# Tuning a nanobody against a phage head morphogenesis protein

The target is a phage head morphogenesis domain-containing protein.

Target sequence: MEITLESIAPNASLTKWYREQMQGMMDEMRSDLIQDVVKPMRSEIAMDGILDWMGHVIDGLVSRWQDRLDKLSTQVAQEVVGKAKTNYDKRLLGILRKRGFTVNFRPTKYMEDQAQIALGENVALIKSIGNEYLDKVRSAVWRSVKNGYDVESLIKQLKEIDGVTDRRAKNIAKDQTAKLNQAFENARAEELGITEAYWLHSHAGKTFRQSHVKANGTRFNIKEGLFLDGKWTNTGIEINCRCRKKLIIEIPESMA

Starting nanobody, numbered sequentially: QVQLQESGGGLVQPGGSLRLSCAASGSISALDAMGWYRQPPGKQREWVATIYSDGSTKYADSVKGRFAISRDNAKNTVYLQMNDLKPEDTAVYYCNAEYRILQSWGQGTQVTVSS

The predicted pose of the binder on its target:
């Protein structure tokens, strides 16, 4: 007997939280920069050795920010992976309980491996966006120094840097929480013996692939995916793909 | 929804016997296991006995030697023969079916062992 499960979306609050953690990290770095560099520049420190002093201050800030970035990247990545797993399992359990089942989730190496891969990837992404921010800020400060300690231009550049890195943080959070949702879904599908699903196209994206819109409702093998746009693809693996799936479970008639 | 129907519960004196039955709505040969759990008054549900697809059985220590689980695949029914019943065996007894990580439950049948 076949049962079709409703799809499980990534948790929107987790996506928002992840973006905010990355932006908060950069906000702290900017606050330190304003206090230690921008404010002294406005005080018109026009004395011998100002360039050496500025170099020392910037090197100290970068060193502290790099140490903090290493620690925070691990903490944030661990929490987003852990929360994504917990959120997925809670939703799946709720769906199955409505159908009269309880679940005996079993530890699997596949699930553990997916979590470790995601942890490594997210640590790297958080470090990458943090280091991008540091590099851009450092360049903006030295450009201001070269241009006669132009504080107004530095502040304008800091605003532009904030916009670029916030857009990147938003994209990382959205993409990574969707990938986590997919990875944990596939792990639980394996435990349930699920091999097939219905393709579900989301209407929430800015851009739509018409092939994915037309794929909505198509039954497909989860490991194979669908052949769309001249290539094999799957739900949630392409850039900006918000497609999901409705898992099809076969259960004994005596349990239906 | 799994359709498991328990029967055979009731009131019995200490040392007495009861036979519980659990009739499934379809073939039980495809299940990984079937079993019995019980929930004593004011306590958490606890495992009693399991019969696996290969016919092997396992029992909780508290019921070994007194209870016997069996099945009849032709009737899609699992039984729990309960002998030498004690007051601590008083509980609601639930039939359980297992398939992969999924479990389903009957509504329960009351067993009361009282002087």
């Amino acid at each position: 007997m076949e049962i079709t499960l409703e799809s499980i979306a990534p948790n929107a609050s987790l996506t928002k939280w992840y973006r905010e953690q990355m932006q908060g990290m950069m906000d702290e770095m900017r606050s330190d920069l304003i206090q230690d560099v921008v404010k002294p520049m406005r005080s018109e420190i026009a004395m011998d050795g100002i360039l050496d002093w500025m170099g020392h201050v910037i090197d100290g800030l970068v060193s502290r920010w790099q140490d903090r970035l290493d620690k925070l990247s691990t903490q944030v990545a661990q929490e987003v992976v852990g929360k994504a797993k917990t959120n997925y399992d809670k939703r799946l359990l709720g769906i199955l309980r409505k159908r009269g089942f309880t679940v005996n989730f079993r530890p699997t190496k596949y699930m553990e491996d997916q979590a470790q891969i995601a942890l490594g990837e997210n640590v790297a992404l958080i470090k990458s966006i943090g280091n991008e921010y540091l590099d851009k800020v450092r360049s903006a400060v030295w450009r201001s120094v070269k241009n006669g300690y132009d504080v107004e231009s530095l502040i304008k550049q800091l605003k532009e840097i904030d916009g670029v890195t916030d857009r990147r943080a938003k994209n990382i959070a959205k993409d990574q929480t969707a990938k986590l949702n997919q990875a944990f879904e596939n792990a639980r599908a394996e435990e349930l013996g699920i091999t097939e699903a219905y393709w579900l196209h989301s209407h929430a994206g800015k851009t739509f692939r018409q092939s994915h819109v037309k794929a909505n409702g198509t039954r497909f093998n989860i490991k194979e995916g669908l052949f769309l746009d001249g290539k094999w693809t799957n739900t949630g693996i392409e850039i900006n793909c918000r497609c999901r799936k409705k898992l099809i479970i076969e259960i004994p008639e005596s349990m239906a | 929804q799994v359709q498991l129907q328990e029967s055979g519960g009731g009131l019995v004196q200490p040392g007495g016997s009861l036979r519980l039955s659990c009739a499934a709505s379809g073939s039980i040969s495809a299940l990984d296991a079937m079993g019995w759990y019980r929930q004593p008054p004011g306590k958490q549900r606890e495992w009693v006995a399991t019969i696996y697809s290969d016919g092997s059985t396992k029992y909780a220590d508290s019921v070994k030697g007194r209870f016997a689980i069996s099945r009849d695949n032709a009737k899609n029914t699992v039984y729990l023969q309960m002998n030498d019943l004690k007051p601590e065996d008083t509980a609601v007894y639930y039939c359980n079916a297992e398939y992969r990580i999924l479990q389903s439950w009957g509504q329960g049948t009351q067993v009361t062992v009282s002087s």

All structures here are computed, and the binding outcomes are estimated from them rather than measured.

## Step 1: What does Y99H do in CDR3?

Prediction: Y99H diminishes binding in silico. The nanobody's Tyr99 rests against target Pro252 and Met255. Histidine's smaller, more polar ring may cover this nonpolar patch less well, but the variant cannot be placed reliably, so its contacts are unknown. The starting design remains the parent sequence.

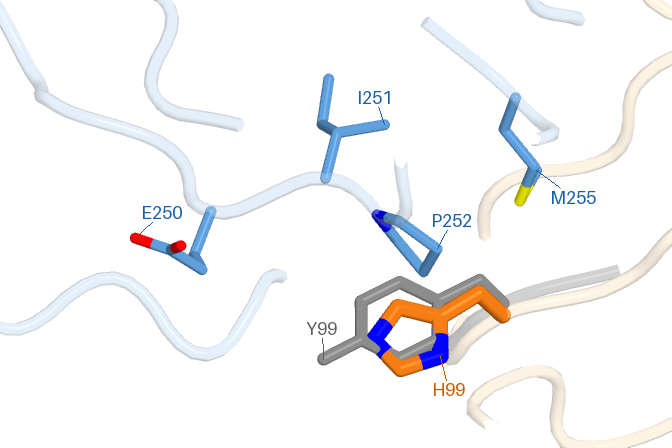
Y99H beside target Pro252 and Met255, with the old side chain gray, the new one orange and target residues blue. Throughout, dashed lines are the polar contacts of just the one model drawn; only those that persist from model to model count as bonds in the text.

## Step 2: How does A30S/Q103E fare?

Prediction: A30S/Q103E is expected to be a weaker binder. In the parent sequence, Ala30 of CDR1 touches target Pro252, and Gln103 of CDR3 forms a backbone-to-backbone hydrogen bond with target Thr102. The added hydroxyl or the new negative charge could be responsible, and there is no dependable pose to suggest which.

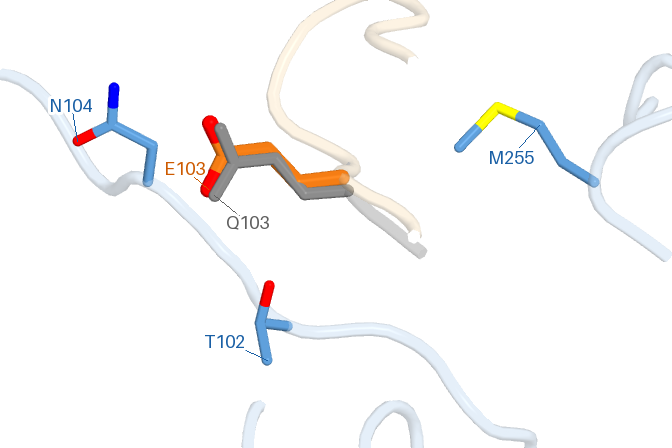
Q103E with target Thr102, Asn104 and Met255.

## Step 3: What happens with Y99L?

Prediction: With Y99L, predicted affinity decreases. Leucine offers a nonpolar partner for target Pro252 and Met255, yet the binding geometry becomes uncertain. Since histidine also falls short, the position seems to need more than a ring or hydrophobicity alone, perhaps tyrosine's reach or its hydroxyl.

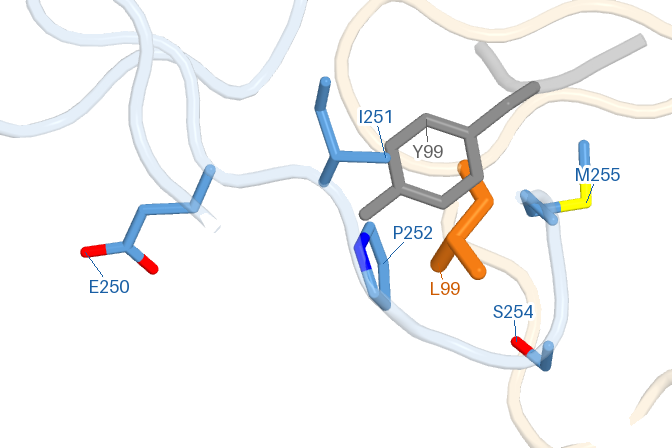
Y99L with target Glu250, Ile251, Pro252 and Met255.

## Step 4: What is the effect of I101V/Q103V?

Prediction: I101V/Q103V underperforms in silico. The nanobody's Ile101 lies against target Val103, Phe105, Glu191 and Leu192, while its Gln103 pairs with the backbone of target Thr102. Two short, branched valines might reduce the packing or reshape CDR3, though the modelled complex is too uncertain to show either.

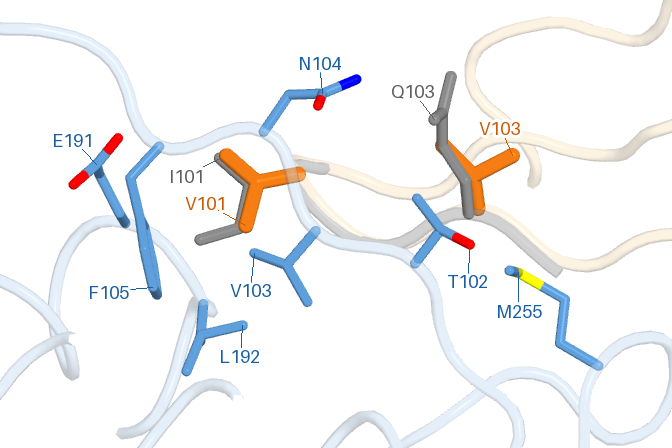
I101V/Q103V with target Thr102, Val103, Phe105, Glu191 and Leu192.

## Step 5: How does R100Y compare?

Prediction: Modelled binding is weaker with R100Y. Arg100 in CDR3 contacts target Leu192 and Gly193, where a helix gives way to a loop. A rigid, neutral ring may suit that spot less well than a flexible, positive chain, but no trustworthy pose emerges to confirm it.

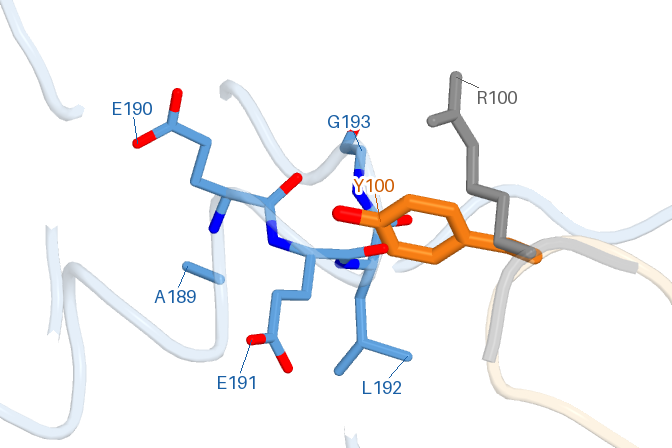
R100Y overlaid on the parent sequence's pose, near target Leu192 and Gly193.

## Step 6: What does I101K change?

Prediction: I101K is predicted to boost binding. The nanobody gives up isoleucine's packing against target Val103, Phe105 and Leu192, while the new Lys101 keeps contact with target Glu191 and forms a salt bridge to it. Pairing opposite charges plausibly outweighs the lost hydrophobic contact in this pose. I101K joins the parent sequence.

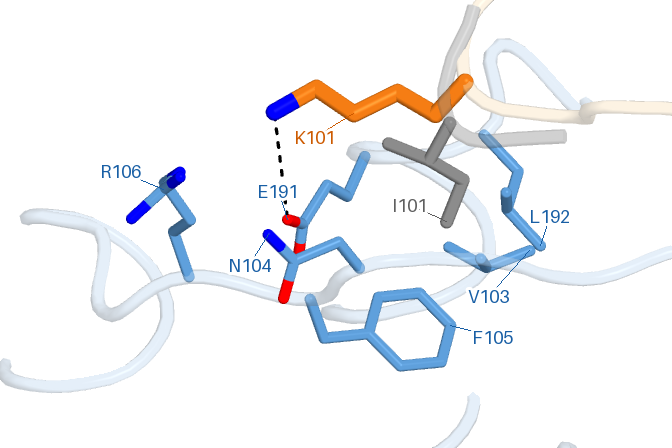
I101K with target Val103, Phe105, Glu191 and Leu192.

## Step 7: What does G26F/L31F do in CDR1?

Prediction: With G26F/L31F, predicted affinity increases. The nanobody's Gly26 only grazes target Ser254, whereas Phe26 lies against target Met1. Its Leu31 contacts target Pro252 and Met255, whereas Phe31 meets target Phe101 and Ile251, good nonpolar company for an aromatic ring.

The pose also shifts. Framework Val2 gains a backbone-to-backbone hydrogen bond with target Arg99 and contact with target Phe101. The nanobody's Ser27 trades its hydrogen bond to target Ser254 for one to the backbone of target Glu253, and its Gln3 lets go of target Ala256. Neither substitution can take sole credit, and both enter the parent sequence.

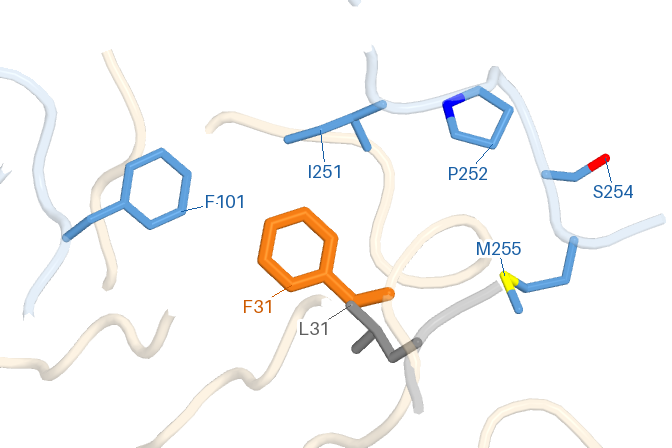
L31F with target Phe101, Ile251, Pro252 and Met255.

## Step 8: How does Q103L/S104Y fare?

Prediction: Q103L/S104Y is expected to be a much weaker binder. In the parent sequence, Gln103 bonds to the backbone of target Thr102, and Ser104 to that of target Gly100. Tyrosine may be too bulky to replace serine so near the target's main chain, but leucine could contribute too, and the variant's placement is unresolved.

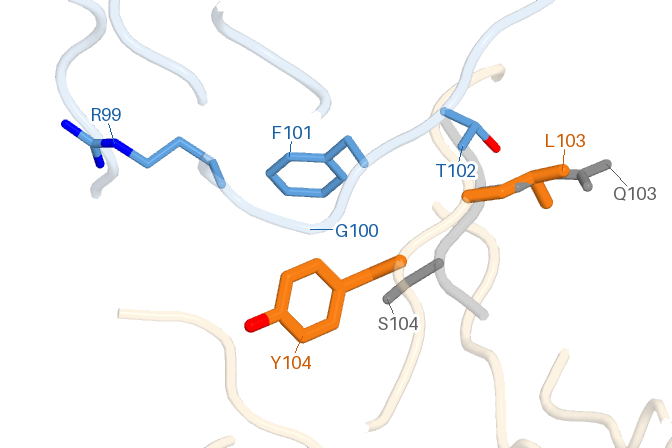
Q103L/S104Y with target Gly100, Phe101 and Thr102.

## Step 9: What happens with S27W/R100K?

Prediction: S27W/R100K underperforms the parent sequence in silico. The nanobody's Trp27 lies against target Glu253 and Ser254, replacing serine's hydrogen bond to the Glu253 backbone, and its Phe31 loses contact with target Phe101. Lys100 preserves the hydrogen bond that Arg100 now makes to the backbone of target Gly193. This points toward the tryptophan, although neither substitution is tested alone.

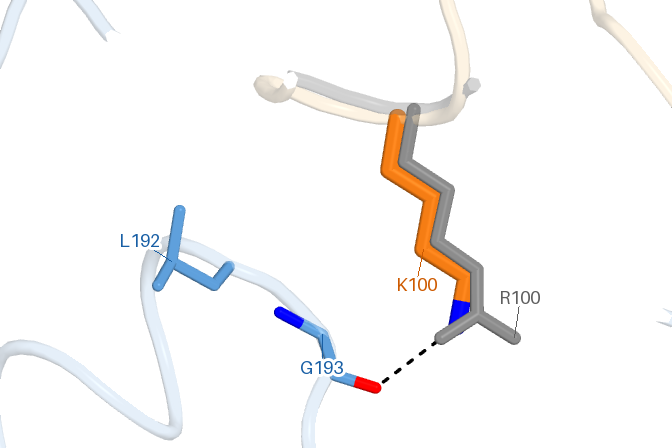
R100K with target Leu192 and Gly193.

## Step 10: What is the effect of A30R/Q103N?

Prediction: Computed affinity decreases sharply with A30R/Q103N. The nanobody's Ala30 now only skims the target from Ile251 to Met255, while Arg30 settles against Pro252 in that stretch. Asn103 retains the backbone pairing with target Thr102. These contacts do not explain so large a loss.

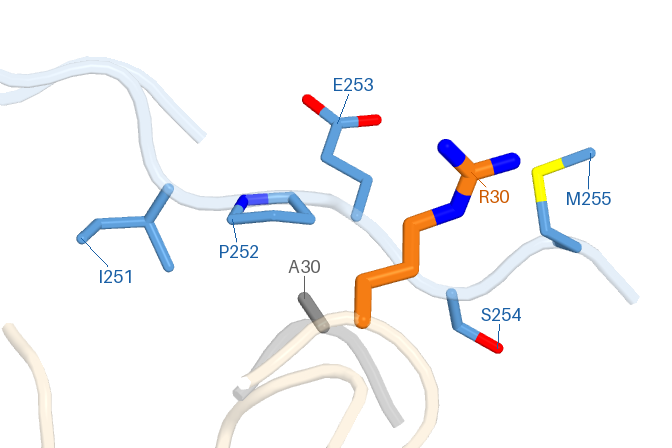
A30R beside the target segment from Ile251 to Met255.

## Step 11: How does S53E/L102I compare?

Prediction: S53E/L102I is predicted to diminish binding greatly. Ser53 in CDR2 touches target Met255, and Leu102 in CDR3 nestles among target Leu96, Phe101, Leu192 and Ile249. A charge beside methionine or a different shape in that hydrophobic cluster could each be costly, but the variant has no reliable pose to inspect.

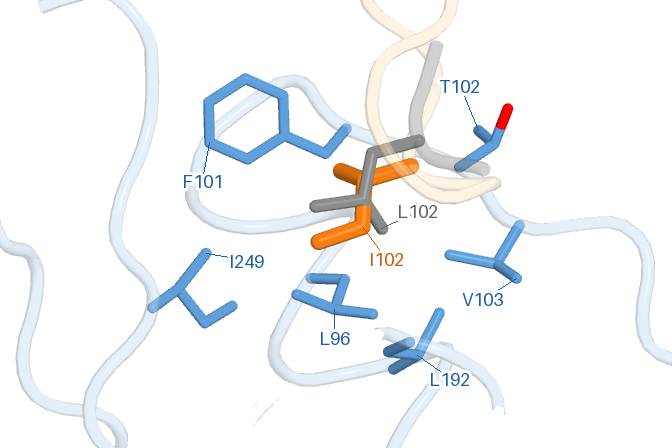
L102I from the double substitution, with target Leu96, Phe101, Leu192 and Ile249.

## Step 12: What does L102I do alone?

Prediction: With L102I alone, predicted binding is far weaker, so this substitution is enough for a large loss without S53E. Again the nanobody cannot be placed with confidence. Isoleucine matches leucine in size but branches closer to the backbone, which suggests that the cluster around target Leu96 and Ile249 selects for shape as well as hydrophobicity.

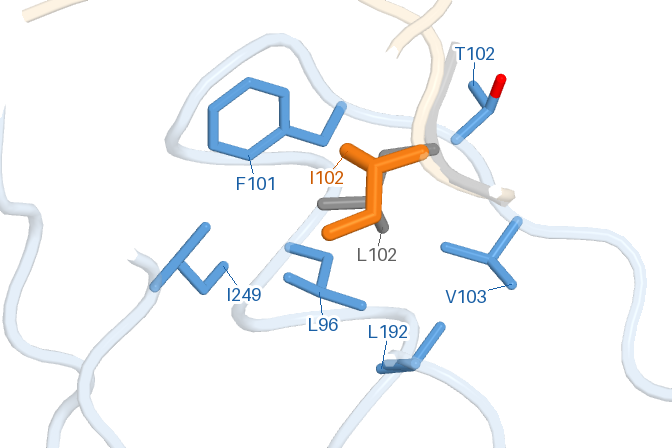
L102I alone, with target Leu96, Phe101, Leu192 and Ile249.

## Step 13: What does K101G change?

Prediction: K101G underperforms by a wide margin in silico. In the current parent sequence, Lys101 only brushes target Thr102, Val103, Glu191 and Leu192, without the salt bridge of step 6. Gly101 keeps faint contact with the first two.

Elsewhere, the nanobody's Val2 loses its bond to target Arg99 and its Phe31 leaves target Phe101. Its Ser104 gains contact with that ring, and its Trp105 a hydrogen bond to target Thr102. Glycine's flexibility may loosen CDR3 and unsettle the wider interface.

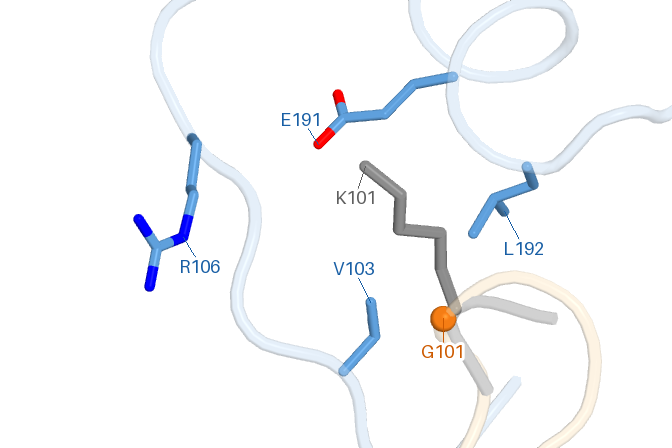
K101G with target Val103, Glu191 and Leu192.

## Step 14: What happens with K101V?

Prediction: K101V is expected to be a weaker binder, by a smaller margin than K101G. The nanobody's Val101 sits against target Val103 and Leu192, which lysine only brushes, so packing does not explain the result. Lysine has now outperformed isoleucine, glycine and valine, possibly because its charge still attracts target Glu191 at a distance.

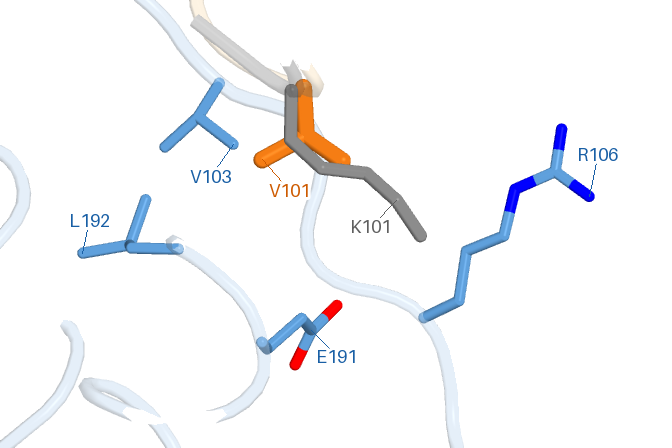
K101V with target Val103, Glu191 and Leu192.

## Step 15: How does F31Y fare?

Prediction: With F31Y, predicted affinity decreases steeply. The nanobody's Tyr31 keeps contact with target Ile251 but loses target Phe101. Hydrogen bonds from its Val2, Ser27 and Ser104 to the target backbone also disappear, though its Arg100 gains packing against target Gly193 and its Trp105 bonds to target Thr102. The added hydroxyl probably fits poorly in this nonpolar site, disturbing neighboring contacts.

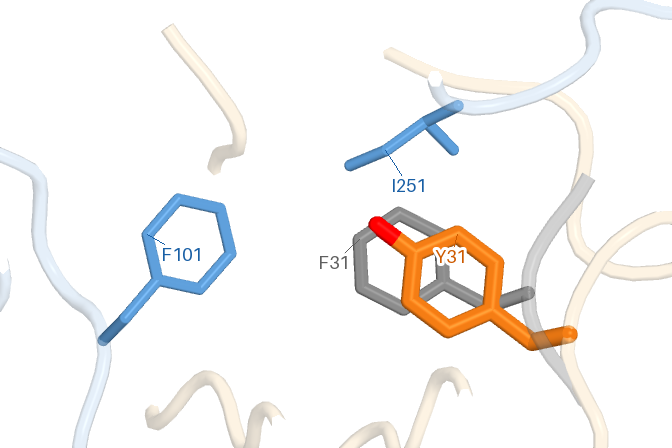
F31Y with target Phe101 and Ile251.

## What does this target want from a binder?

The best design is the parent sequence from step 7, carrying G26F/L31F/I101K. Its predicted binding is far stronger than the starting nanobody's, with moderate confidence in the modelled interface.

Final sequence: QVQLQESGGGLVQPGGSLRLSCAASFSISAFDAMGWYRQPPGKQREWVATIYSDGSTKYADSVKGRFAISRDNAKNTVYLQMNDLKPEDTAVYYCNAEYRKLQSWGQGTQVTVSS

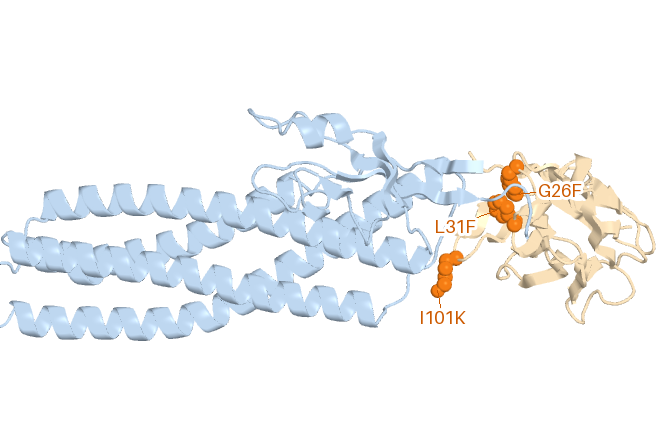
The final complex, with the target pale blue, the nanobody pale orange and the G26F/L31F/I101K side chains as orange spheres.

The predictions favor precisely shaped hydrophobic side chains. On the nanobody, that means leucine at 102 for target Leu96, Phe101, Leu192 and Ile249, and phenylalanine at 31 for target Phe101 and Ile251. Its Phe26 covers target Met1, though the separate value of that contact is untested. Tyrosine is preferred at nanobody position 99, where it lies along target Glu250 to Pro252 and hydrogen bonds to the Glu250 backbone.

Around these, the predictions favor positive side chains, with Arg100 near target Gly193 and Lys101 near target Glu191. The best design also grips the target's backbone through hydrogen bonds from Val2, Ser27, Ser29, Gln103 and Ser104.

The clearest things to avoid in the nanobody are isoleucine at 102, glycine at 101 and tyrosine at 31. Every variant that replaces its Gln103 also underperforms in silico, though always alongside another substitution.